# Edits to a minibinder against 4-hydroxybenzoyl-CoA thioesterase

The target is a bacterial 4-hydroxybenzoyl-CoA thioesterase.

Target sequence: MKEGHKMTPHLHKVQYYETDQMQIVHHSNYIRWFEEARTHLLDEMGFGYHEMEAAGILIPVLSVQADYKSMVRFGESVQIEISVGVFTGVKMTLHYSVVDAESGEVRAVGESAHAFLDKENYRPLSLKRRHKELYALFLNLKQQSDNEEKGAL

Starting binder sequence: MAWLERLFEENLDPILRRKVRELREKYGDDWFANLSAEQLASVLRELLEELDDDDPDKESFVNMYATANGVDDVEDVYEELLQ

All structures and changes in binding described here are computed predictions, not measurements.

## Round 1: N11H

With N11H, in helix 1, the binder ranks far lower than the starting design. Binder N11 makes a backbone hydrogen bond to target R123, and the histidine variant has no reliable placement on the target. Histidine could offer the same backbone bond, so its ring may be what fits poorly. The edit is dropped.

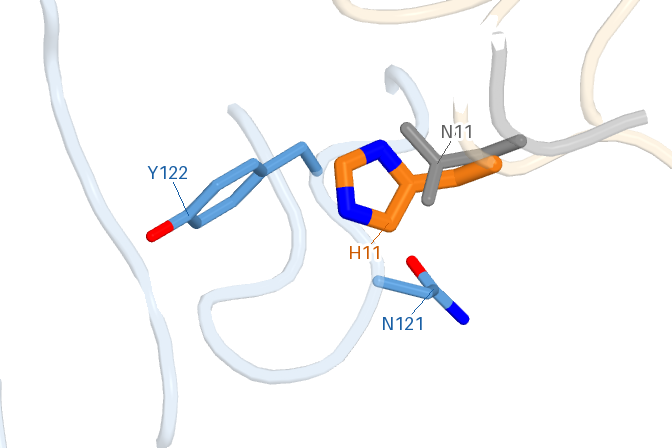
Binder edit N11H beside target N121 and Y122, with the old side chain in gray, the new one in orange and target residues in blue. In every panel, a dashed line is a polar contact in that particular model; the text goes by what most predictions agree on, which may be fewer bonds.

## Round 2: L4A, N11L and Y78L

Together, L4A, N11L and Y78L give a large predicted loss. In the starting design, binder L4 lies against target L62 and L117, and binder Y78 against target R129. Shrinking both may remove useful surface, while N11L removes a polar side chain. The variant's binding mode is uncertain, and the starting design stays.

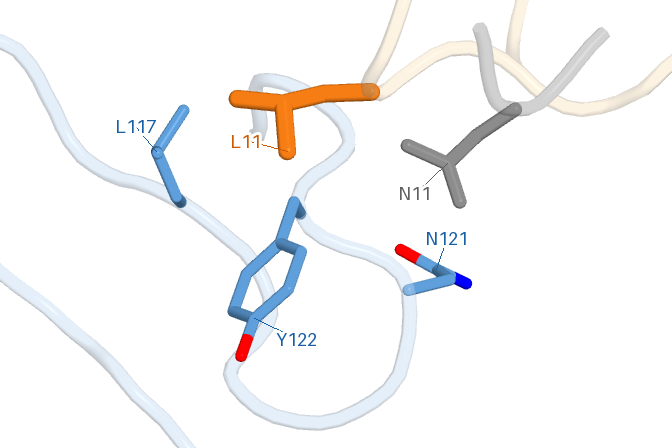
Binder edit N11L, overlaid on the earlier design's pose, near target L117, N121 and Y122.

## Round 3: L7W, S60W and N63I

Computed binding goes down sharply with L7W, S60W and N63I. Originally, binder L7 meets target Y122 and binder S60 meets target R123. Binder N63, in helix 4, nestles against target V90, P124 and L125 and hydrogen bonds to the P124 backbone. Isoleucine cannot make that bond, and the tryptophans may crowd the target loop. No convincing complex emerges, and the edits are discarded.

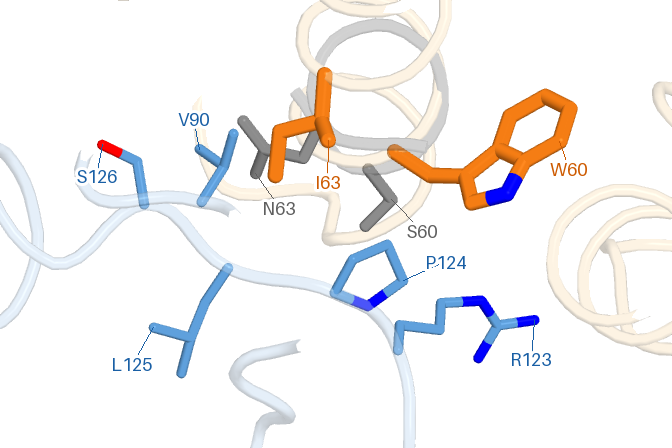
Binder edits N63I and S60W with target V90 and R123 to S126.

## Round 4: D57F, N63L and Y78F

The variant with D57F, N63L and Y78F is expected to be a much weaker binder. Phenylalanine cannot replace the salt bridge from binder D57 to target R123, nor leucine the hydrogen bond from binder N63. Y78F removes a hydroxyl from the ring beside target R129. Lost polar pairing is a plausible cause, though the new contacts cannot be trusted. The starting design stands.

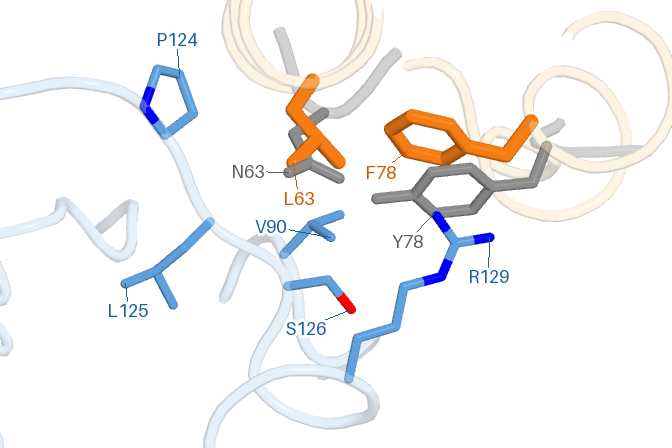
Binder edits N63L and Y78F with target V90, P124, L125, S126 and R129.

## Round 5: T67L

Predicted affinity rises with T67L, in helix 4. The threonine hydrogen bonds to the backbone of target V90 and touches target K91. Leucine gives up that bond but rests against target V90, K91 and A115, and binder V74 gains contact with target T88. This patch appears to reward nonpolar coverage more than the hydrogen bond. The variant becomes the best design so far.

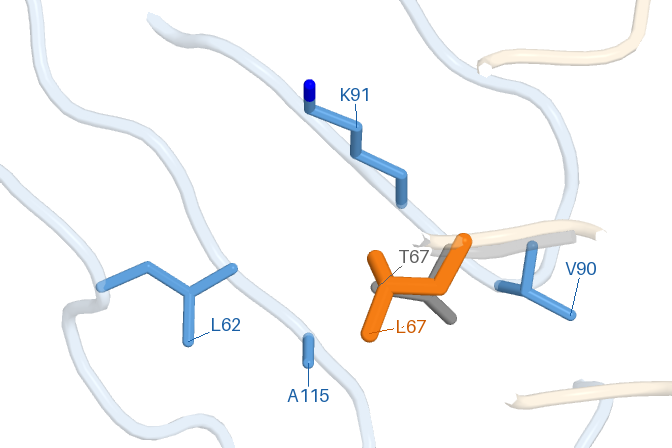
Binder edit T67L among target L62, V90, K91 and A115.

## Round 6: D57Q, A66V and E75A

Adding D57Q, A66V and E75A makes predicted affinity fall steeply. In the best design so far, binder D57 and E75 form salt bridges with target R123 and R129, respectively, while binder A66 only grazes target V90. Neutralizing both acids may be why the variant finds no dependable pose, but the edits are not separated. None is kept.

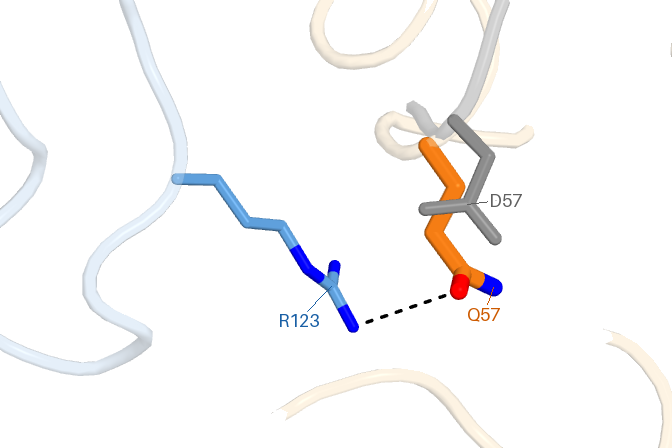
Binder edit D57Q beside target R123.

## Round 7: V20A, D72E and V74L

A large predicted loss follows V20A, D72E and V74L. Binder V74, in helix 5, sits against target T88 and V90, whereas leucine holds no lasting contact. Binder E72 reaches target T88 better than the aspartate does, but binder L7, N63 and E75 lose their packing with target Y122, V90 and K128, respectively. Binder position 20 is off the interface, so any effect there is probably through the fold. The edits are dropped.

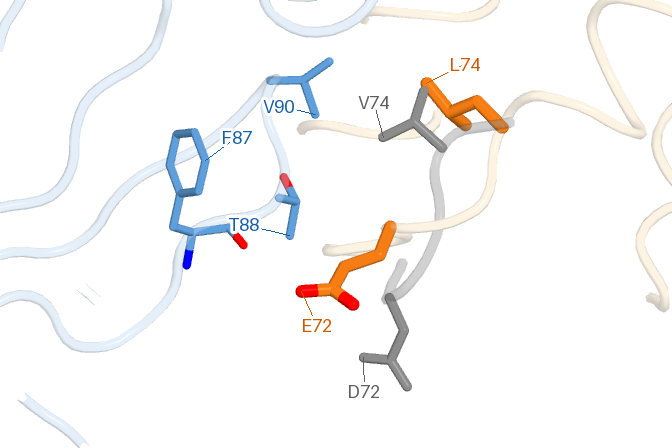
Binder edits D72E and V74L near target F87, T88 and V90.

## Round 8: N63K, M64W and V71A

The combination of N63K, M64W and V71A ranks far below the best design so far. Binder N63 and M64 both fit against target P124, while binder V71, in a loop, only brushes target T88. A long cation and a bulky ring may not fit around the proline, although the modelled complex is too uncertain to confirm this. The variant is set aside.

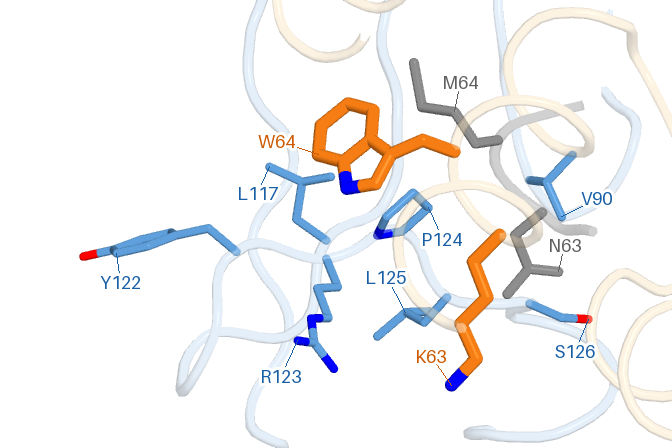
Binder edits N63K and M64W with target V90, L117 and Y122 to S126.

## Round 9: L4Y, D57E and Y78Q

With L4Y, D57E and Y78Q, computed binding goes down. Binder Y4 keeps target L62 but loses L117. Binder E57 preserves the salt bridge to target R123, and binder Q78 trades packing on target R129 for a hydrogen bond. Binder L67 and V74 also part from target V90, and V74 from target T88. The lost packing seems the likeliest cost, and the edits are not retained.

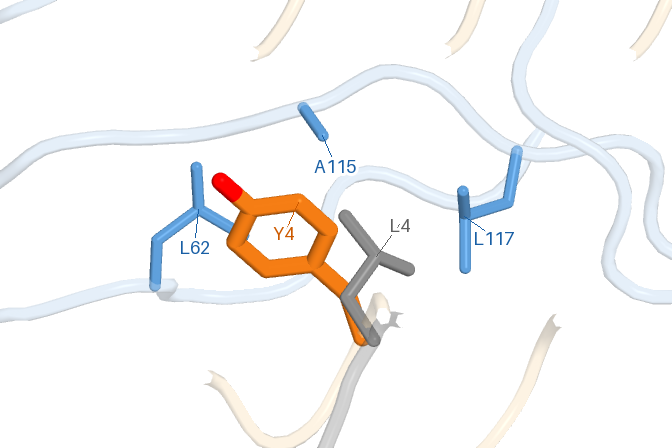
Binder edit L4Y near target L62, A115 and L117.

## Round 10: D13S

The loop edit D13S is expected to give a weaker binder. Binder D13 has only marginal contact with target R123, and serine has no persistent target contact. Binder V74 also loses target T88. The aspartate may attract the arginine from a distance or support its own loop, but the contacts do not settle this. D13 stays.

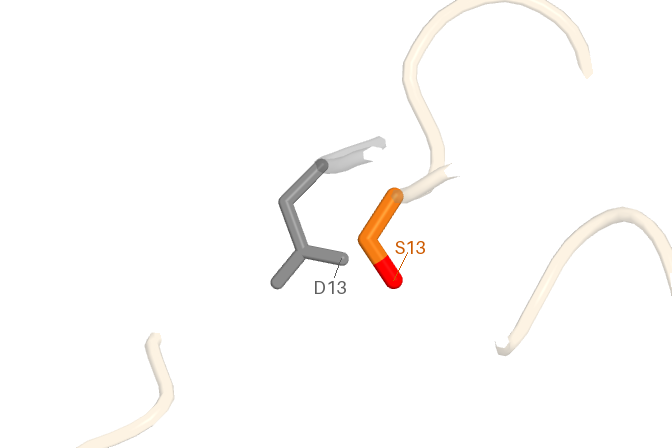
Binder edit D13S, with no target residue close enough to draw.

## Round 11: W31F, R45K and G70D

W31F, R45K and G70D bring a predicted gain. Binder G70, in a loop, makes no steady contact, whereas aspartate forms a salt bridge with target K91. Binder positions 31 and 45 are off the interface before and after. The new charge pair is the likeliest explanation, though it is not tested alone. All three edits enter the best design so far.

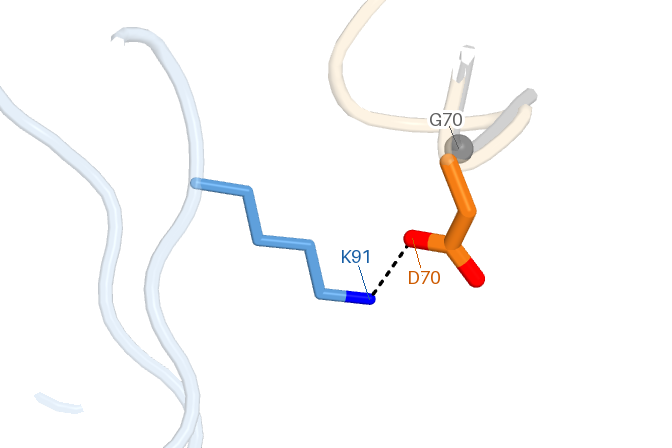
Binder edit G70D beside target K91.

## Round 12: E5Q

Predicted affinity is essentially unchanged by E5Q, in helix 1. Neither side chain engages the target consistently, and binder V74 loses its contact with target T88 at no evident cost. The best design so far keeps E5.

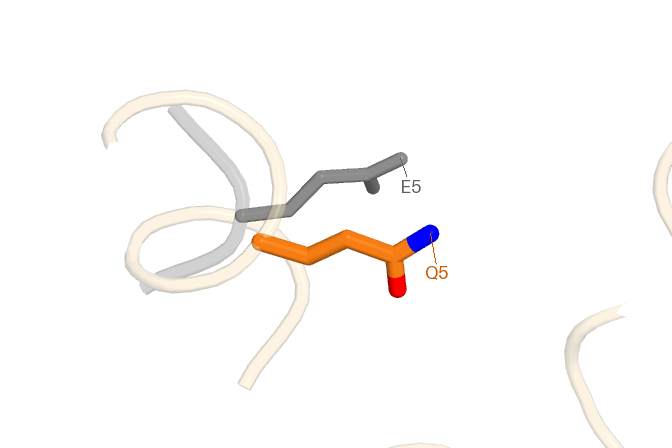
Binder edit E5Q, with no target residue within drawing range.

## Round 13: D57P, S60E and M64R

D57P, S60E and M64R, all in helix 4, send computed binding far down. Beforehand, binder D57 and S60 engage target R123, and binder M64 covers target P124. Proline removes the salt bridge and may disturb the helix, while the other edits put larger, charged groups at packing sites. The variant cannot be placed with confidence and is discarded.

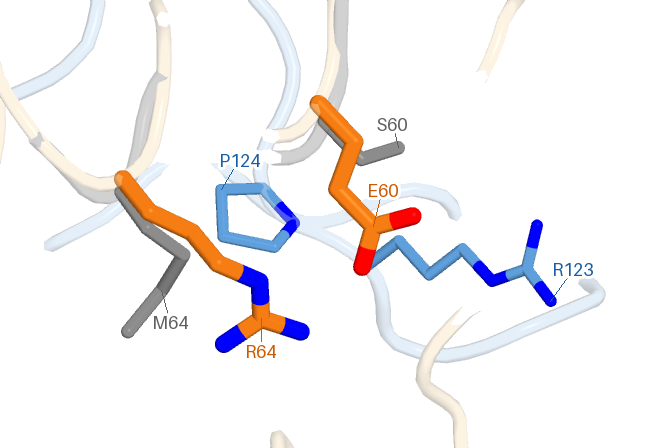
Binder edits S60E and M64R beside target R123 and P124.

## Round 14: D55N, A66V and L67I

The design with D55N, A66V and L67I ranks higher. Binder V66 packs against target V90, which alanine hardly reaches, and binder I67 keeps target V90 and A115 while ceasing to pack on K91. Binder V66, I67 and N69 gain backbone hydrogen bonds to target K91, and binder position 55 remains out of contact.

The branched side chains may seat this end of helix 4 more snugly, though no edit is isolated. The presence of A66V here also suggests that the loss in round 6 comes from removing the acids. All three edits are carried forward.

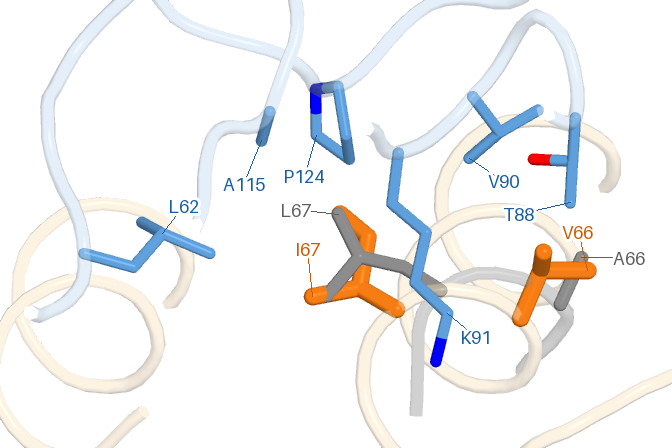
Binder edits L67I and A66V with target L62, T88, V90, K91, A115 and P124.

## Round 15: E75Q

Predicted affinity falls sharply with E75Q, in helix 5. Binder E75 forms a salt bridge with target R129, whereas glutamine merely skims target K128. Binder I67 picks up target P124, but binder F8 and N11 lose packing with target R123 and Y122, respectively. Because glutamine is nearly the same size as glutamate, this single edit points to the charge as important. E75 is retained.

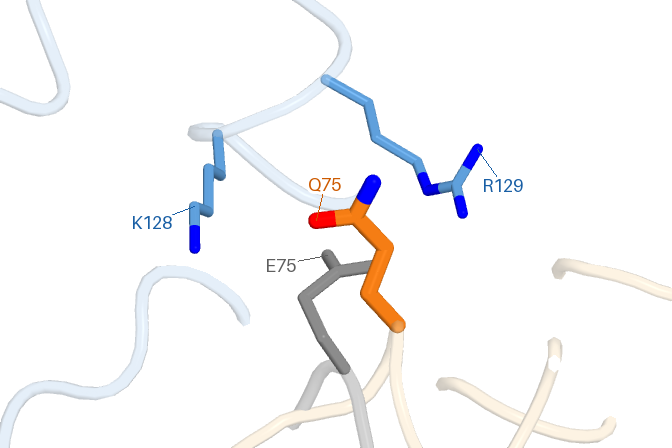
Binder edit E75Q near target K128 and R129.

## Round 16: I15V, L48M and Q83N

I15V, L48M and Q83N leave the ranking about level. These binder positions, in helix 2, helix 3 and the C-terminal tail, have no steady target contact in either design, and the conservative replacements appear to be tolerated. They are not carried forward.

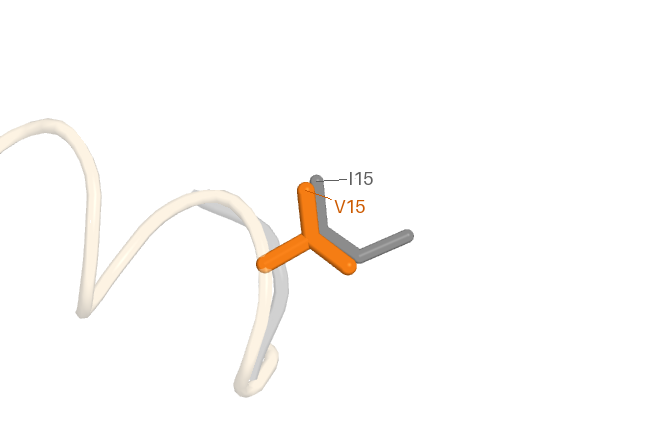
Binder edit I15V, with no target residue near enough to show.

## The final design: W31F, R45K, D55N, A66V, T67I and G70D

The best design overall comes from round 14 and is expected to be a far stronger binder than the starting design. Its interface is predicted with confidence.

Final binder sequence: MAWLERLFEENLDPILRRKVRELREKYGDDFFANLSAEQLASVLKELLEELDDDNPDKESFVNMYVIANDVDDVEDVYEELLQ

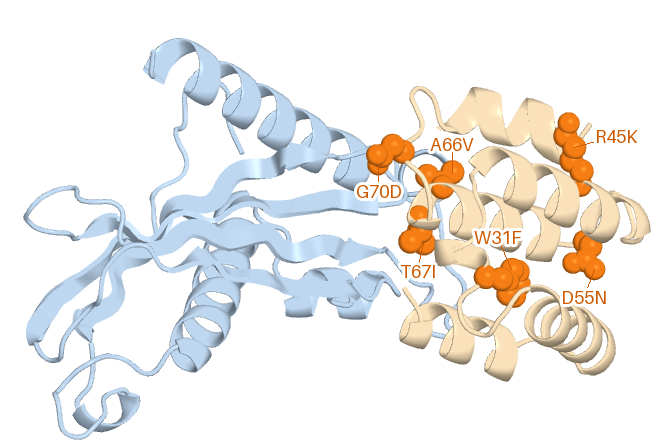
The whole final complex, with the target in pale blue, the binder in pale orange and side chains that differ from the start as orange spheres.

## What the predictions favor

The predictions favor acidic binder side chains facing the target's basic ones: D57 for target R123, E59 and E75 for target R129, and D70 for target K91. The evidence is most direct for E75, while the case for E59 rests on the modelled structure alone.

They also favor medium-sized nonpolar residues around target V90 and A115, as supplied by binder V66, I67 and V74. In helix 1, hydrophobic W3 and L4 cover target P60, L62 and L117. Binder L7, F8 and M64 line the target loop from Y122 to P124, alongside the compact polar residues N11, S60 and N63, and the ring of binder Y78 lies against target R129.

The predictions argue against neutralizing binder E75, replacing N11 with histidine or replacing D13 with serine. Combined edits suggest, less firmly, avoiding the loss of charge at binder position 57, the replacement of L4, N63 or Y78, and larger side chains at positions 60, 64 and 74.